The binder covered a surface of the Actinomycetes protein HNO83_13795, a member of the UPF0225 family, where a helix, several strands and a long loop presented aromatic and aliphatic side chains alongside polar and acidic ones. The binder was a nanobody, and residues are numbered sequentially along each chain. All structures and binding effects described here were predicted by computation rather than measured in a laboratory.

Target sequence: MTSRCPCLSGETYDACCGPLHRGEPAPTAERLMRSRFSAFALGDAGYLLRSWHPSTRPSALELDPGLTWYRLDIEHAERGGPFDRDGVVAFTAYYKGSERGSVHEVSRFVREGRDWFYLDALTAP

Starting nanobody: QLQLVESGGGLVQAGGSMRLSCAASRNISDGFTGWHRQAPGKQRELVAKIDGGITYYADSVKGRFTISRDNTKNTVYLQMNSLKVEDTAVYYCAAIDGRFWRFYWGQGTQVTVSS

Most starting contacts came from CDR3. Its Ile96, Phe100 and Trp101 lay against hydrophobic target residues, Arg99 paired with the target's Asp64, and Phe103 rested on the target's Asp120. From CDR2, Asp51 hydrogen-bonded to the target's Ser59. Each variant was made from, and compared with, the best design so far, termed the incumbent.

## Variant 1

With D51E and W101P in place, the incumbent was predicted to remain the better binder. Asp51 had hydrogen-bonded to the target's Ser59, and Trp101 had covered its Phe40 and Leu61. The variant could not be placed reliably, and the effects of the longer acid and smaller ring could not be separated.

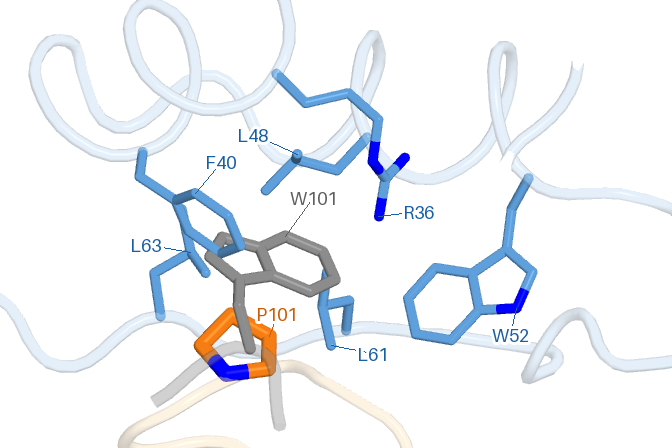
W101P is shown with the old side chain gray, the new one orange, and target residues, including Phe40 and Leu61, blue. Each close-up shows one of several predicted models, with close polar atoms joined by dashes; the text follows the consensus of the predictions, so the two can differ.

## Variant 2

For I96N, predicted affinity went down. Ile96 had rested against the target's Trp52 and Pro58. No dependable pose emerged, but a polar amide probably suited those nonpolar rings less well.

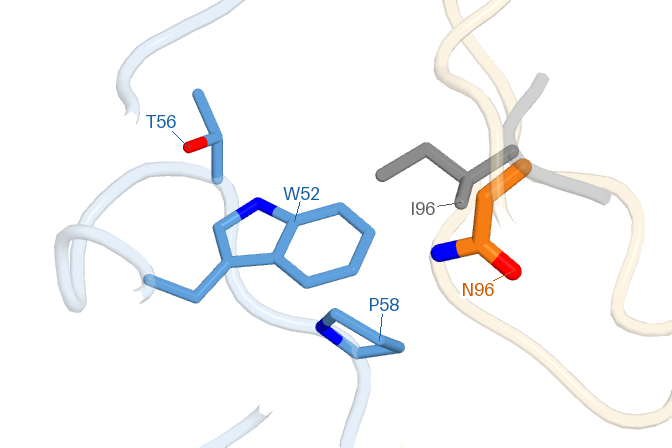
I96N is shown beside target Trp52, Thr56 and Pro58.

## Variant 3

F100R greatly weakened predicted binding. Phe100 had sat among the target's Leu67, Trp69, Tyr95 and Val103. Arginine's placement was uncertain, although burying a charge in this hydrophobic patch would plausibly be costly.

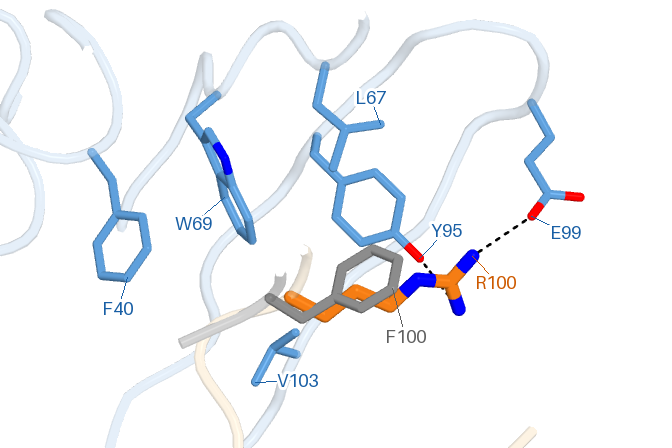
F100R is shown among target Leu67, Trp69, Tyr95 and Val103.

## Variant 4

The computed effect of G98Y with R99N was strongly unfavorable for binding. Gly98 had only grazed the target's Glu62 and Leu63, whereas Arg99 had formed a salt bridge with its Asp64. Neutral asparagine could not preserve that pairing, but without a reliable structure the cause remained open.

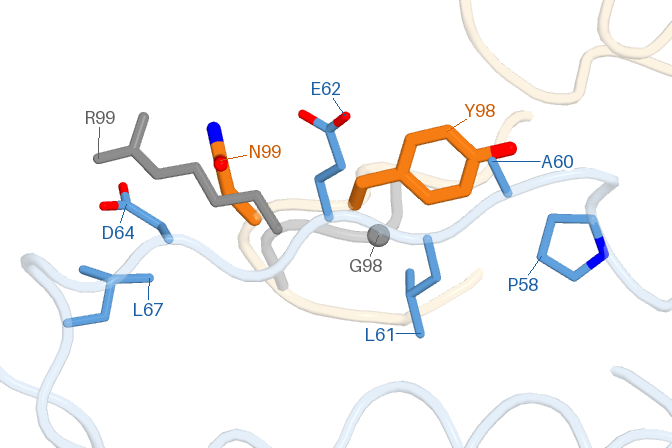
G98Y and R99N are shown near target Glu62, Asp64 and Leu67.

## Variant 5

In the model, D51S and W101L made the nanobody adhere far less well. Serine lacked the carboxylate that had faced the target's Ser59, and leucine offered its Phe40 and Leu61 a different shape from tryptophan. The new contacts were unresolved, and either change might have been responsible.

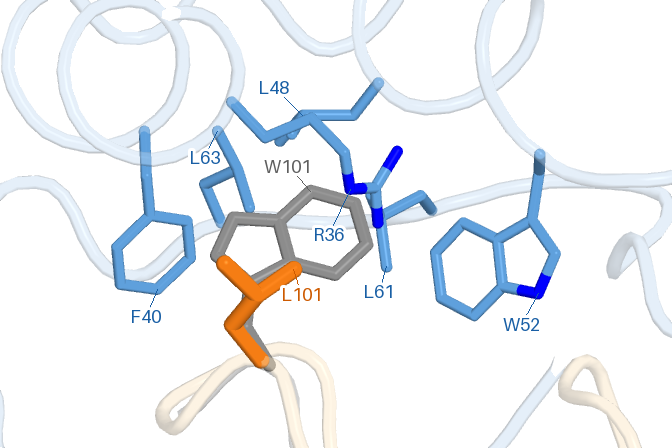
W101L is shown with target Phe40, Trp52 and Leu61.

## Variant 6

Introducing W101Y and F103N left the incumbent much the better predicted binder. Trp101 had contacted the target's Phe40 and Leu61, and Phe103 its Asp120. Both replacements were smaller and brought new polar groups, which may have impaired packing, though no trustworthy pose was obtained.

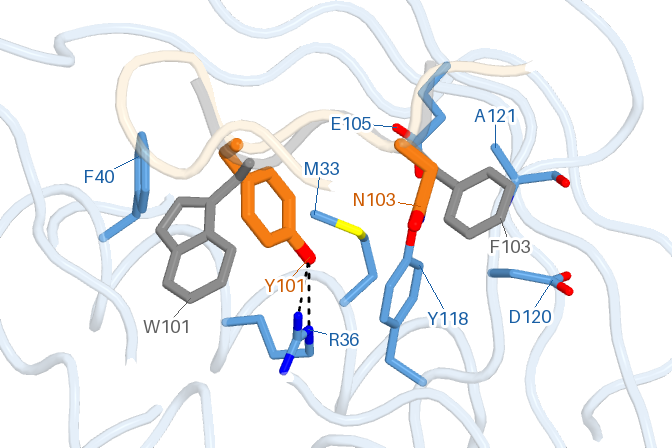
W101Y and F103N are shown with target Phe40, Tyr118 and Asp120.

## Variant 7

For G98W with R99N, predicted affinity fell sharply. As in variant 4, a flexible glycine became bulky, the charge facing the target's Asp64 was removed, and the bound arrangement was uncertain. The shared Asn99 was a possible cause, but it was not tested alone.

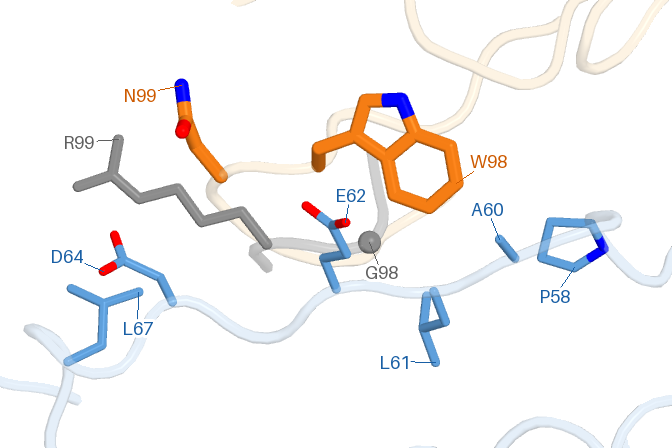
G98W and R99N are shown near target Leu61, Glu62 and Asp64.

## Variant 8

G98Y with Y104L improved predicted binding, and both replacements entered the incumbent. Like the glycine before it, Tyr98 only brushed the target's Glu62, and binder position 104 made no lasting contact before or after. Trp101 gained packing against the target's Ala60, but the contacts did little to explain the result. Since Tyr98 was tolerated here, Asn99 became the likelier liability in variant 4.

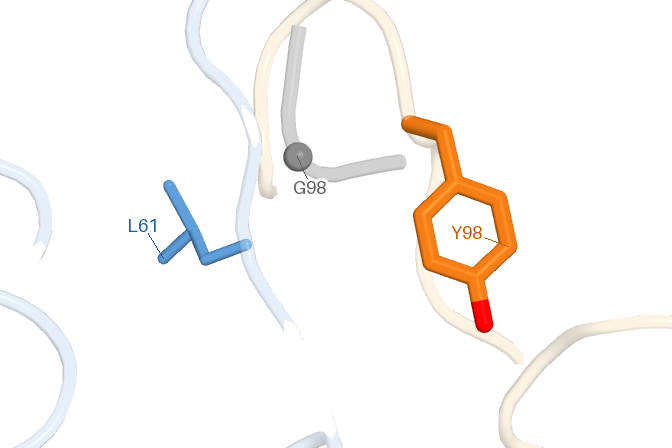
G98Y is shown beside target Leu61.

## Variant 9

D51W with F103L had a highly unfavorable effect on computed binding. Asp51 had hydrogen-bonded to the target's Ser59, and Phe103 had lain against its Thr56 and Asp120. Neither new side chain could be located with confidence, though a bulky indole seemed a poor substitute for a small hydrogen-bond acceptor.

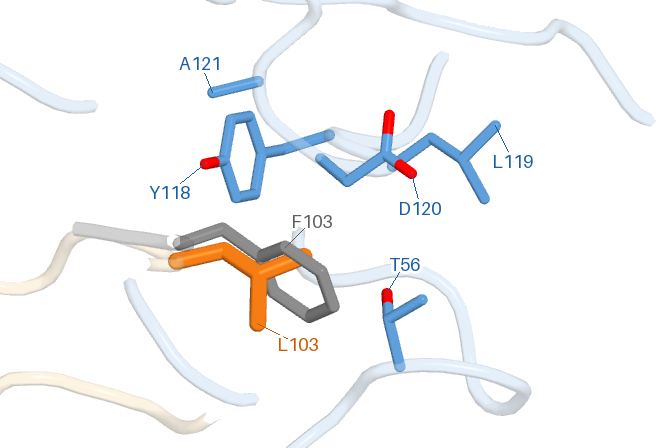
F103L is shown with target Thr56, Tyr118 and Asp120.

## Variant 10

Together, R99T and W101P made the modelled nanobody hold the target more tightly, and both were carried forward. Arg99's salt bridges to the target's Asp64 and Glu99 gave way to glancing threonine contacts with its Leu67 and Trp69. Pro101 lost tryptophan's hydrogen bond to the target's Glu62 backbone, but kept contact with its Phe40 and Leu61 and reached its Trp52 and Leu63.

The pose shifted, and the binder's Phe100 left the target's Tyr95 while gaining its Phe40 and Phe91. Better hydrophobic seating may have outweighed the lost polar bonds. Pro101 had also appeared in variant 1, which suggested that the accompanying residues mattered.

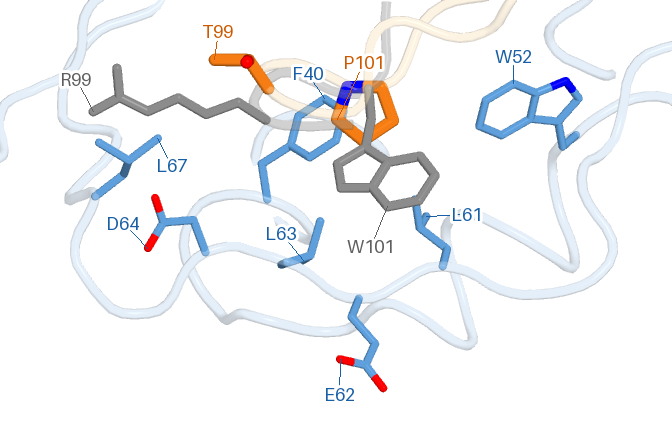
R99T and W101P are shown with target Phe40, Trp52, Leu63 and Asp64.

## Variant 11

Once D30S was introduced, the incumbent was predicted to be outperformed, and the variant took its place. Neither aspartate nor serine at this CDR1 position touched the target steadily. Elsewhere, Thr99 gained packing on the target's Tyr95, while Tyr98 and Phe100 lost contact with its Leu61 and Ala93, respectively. Removing a negative charge may have eased repulsion from an acidic surface, but no direct contact accounted for the gain.

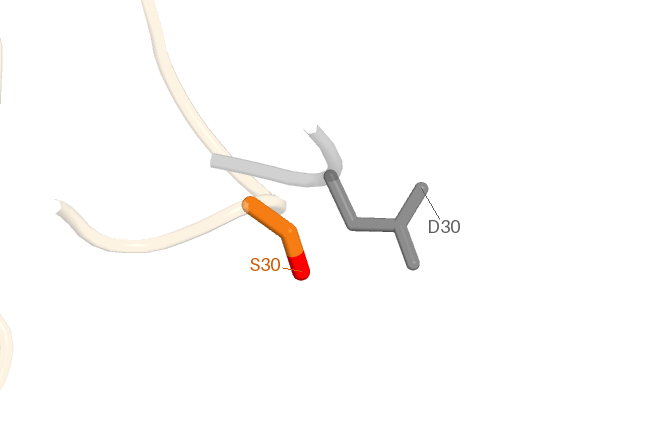
D30S is shown with no target residue close enough to draw.

## Variant 12

For F32V with D51W, predicted affinity dropped steeply. Phe32 and Asp51 had both leaned on the target's Pro58, with Asp51 also bonded to its Ser59. The variant had no reliable pose, but both replacements could have loosened the hold on this loop.

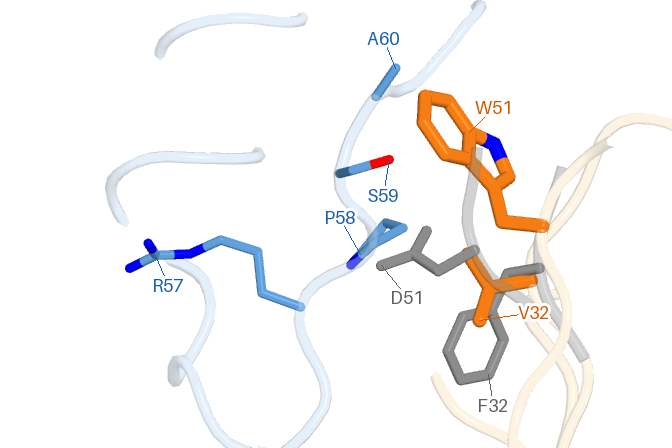
F32V and D51W are laid onto the earlier design's pose, near target Pro58 and Ser59.

## Variant 13

F100M with R102I weakened predicted binding. Met100 retained phenylalanine's target partners, Phe40, Trp69, Phe91 and Val103, and added Ala93. Ile102 still touched the target's Glu105 but lost arginine's salt bridge to it, although the binder's Gln1 gained a hydrogen bond there. The missing charge pair was a plausible cause, as was the missing aromatic ring.

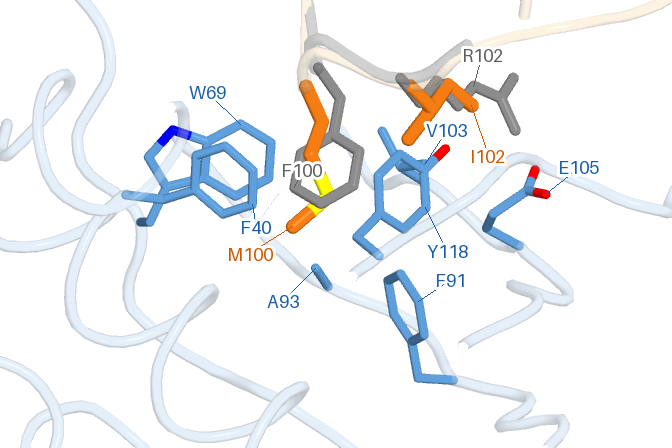
F100M and R102I are shown with target Phe40, Trp69, Phe91 and Glu105.

## Variant 14

The pair P101V and R102Y was computed to be very unfavorable for binding. Val101 exchanged contact with the target's Leu63 for its Trp52. Tyr102 spread over the target's Val103, Glu105 and Ala121 but formed no salt bridge. The wider packing apparently failed to compensate for losing the charge, proline's rigidity, or both.

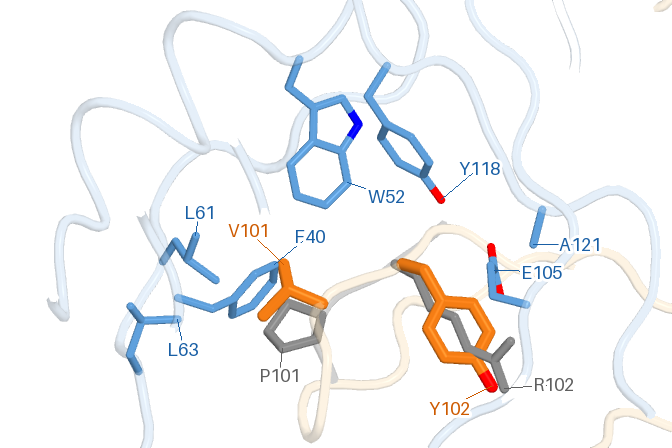
P101V and R102Y are shown with target Trp52, Leu63 and Glu105.

## Variant 15

As modelled, D51Q and F100I left the nanobody with a far weaker grip. They altered both the hydrogen-bond partner of the target's Ser59 and the ring lodged among its Phe40, Trp69, Phe91 and Val103. No convincing pose resulted, so the loss could not be apportioned.

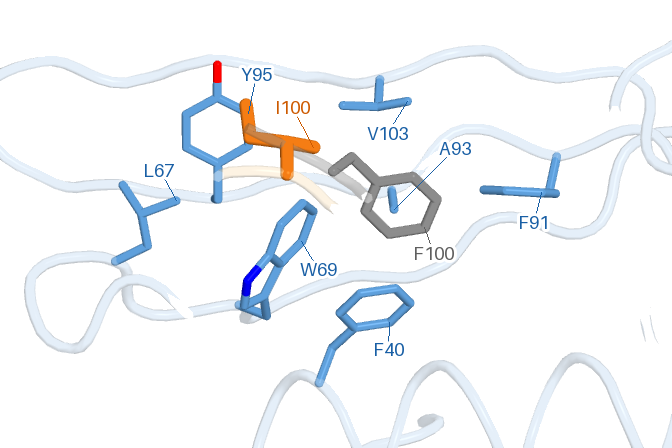
F100I is shown among target Phe40, Trp69, Phe91 and Val103.

## Variant 16

With R102L and F103W, the incumbent was expected to remain by far the better binder. Leu102 touched the target's Val103 and Glu105 without arginine's salt bridge. Trp103 kept phenylalanine's packing and the backbone hydrogen bond to the target's Tyr118, but lost the backbone pairing with its Ala121. Added hydrophobic surface seemed a poor exchange for these polar bonds.

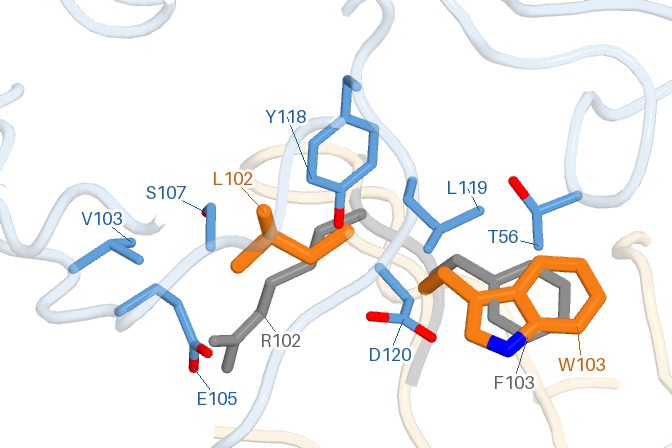
R102L and F103W are shown with target Glu105, Tyr118 and Asp120.

## Variant 17

For F32I with P101V, computed affinity was much lower. Ile32 preserved contact with the target's Pro58, and Val101 again traded its Leu63 for its Trp52. The binder's Asp51, although unchanged, lost its packing and its hydrogen bond to the target's Ser59 backbone, suggesting that the disturbance had spread to CDR2.

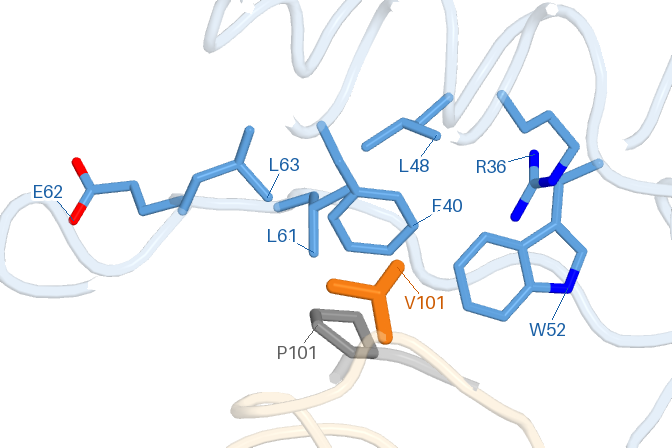
P101V is shown with target Phe40, Trp52, Leu61 and Leu63.

## Variant 18

D51G severely weakened predicted binding. Aspartate had packed against the target's Pro58 and Ser59 and hydrogen-bonded to both the backbone and side chain of that serine, whereas glycine made no persistent contact. This single replacement isolated the value of Asp51, whose loss probably also burdened the earlier variants that replaced it.

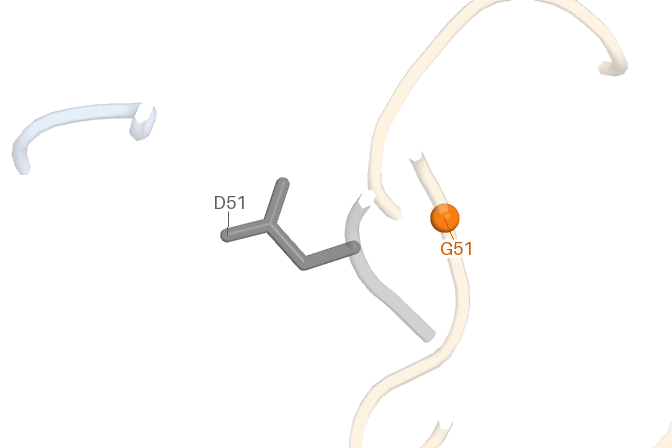
D51G is shown with the old binder laid onto the new pose and no target residue close enough to draw.

## What the predictions favored

The best design overall was variant 11, which carried D30S, G98Y, R99T, W101P and Y104L. It was predicted to bind far better than the start, and its interface was modelled with confidence.

Final nanobody: QLQLVESGGGLVQAGGSMRLSCAASRNISSGFTGWHRQAPGKQRELVAKIDGGITYYADSVKGRFTISRDNTKNTVYLQMNSLKVEDTAVYYCAAIDYTFPRFLWGQGTQVTVSS

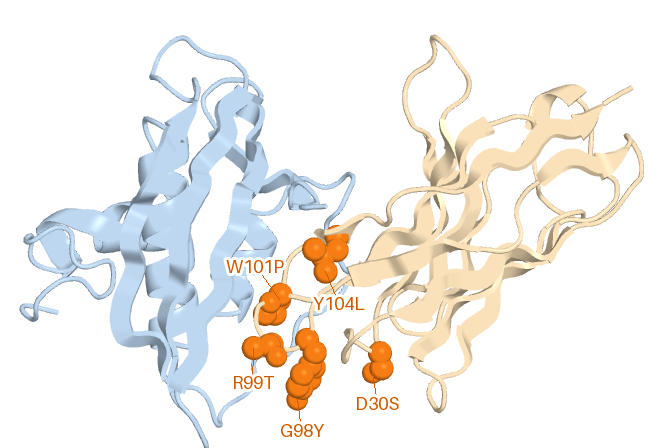
The final complex is shown with the target pale blue, the binder pale orange, and side chains differing from the start as orange spheres.

The predictions favored a hydrophobic CDR3 flanked by specific polar contacts. Single replacements gave the clearest evidence, supporting aspartate at binder position 51 for the target's Ser59, a nonpolar residue such as isoleucine at 96 for its Trp52 and Pro58, and phenylalanine at 100 for its aromatic patch. Serine was preferred to aspartate at 30, despite making no steady contact.

Paired replacements supported, less directly, the binder's Phe32 against the target's Pro58, Thr99 beside its Tyr95, and a compact Pro101 against its Phe40, Leu61 and Leu63. They also favored a positive Arg102 opposite the target's Glu105, and Phe103 with its backbone bonded to the target's Tyr118 and Ala121. The binder's Tyr98 and Leu104 were beneficial as a pair, for unclear reasons.

The predictions argued against removing Asp51 or placing polar or charged groups at binder positions 96 and 100. More tentatively, they disfavored asparagine at 99, valine at 101, and giving up the salt bridge at 102 for hydrophobic contact.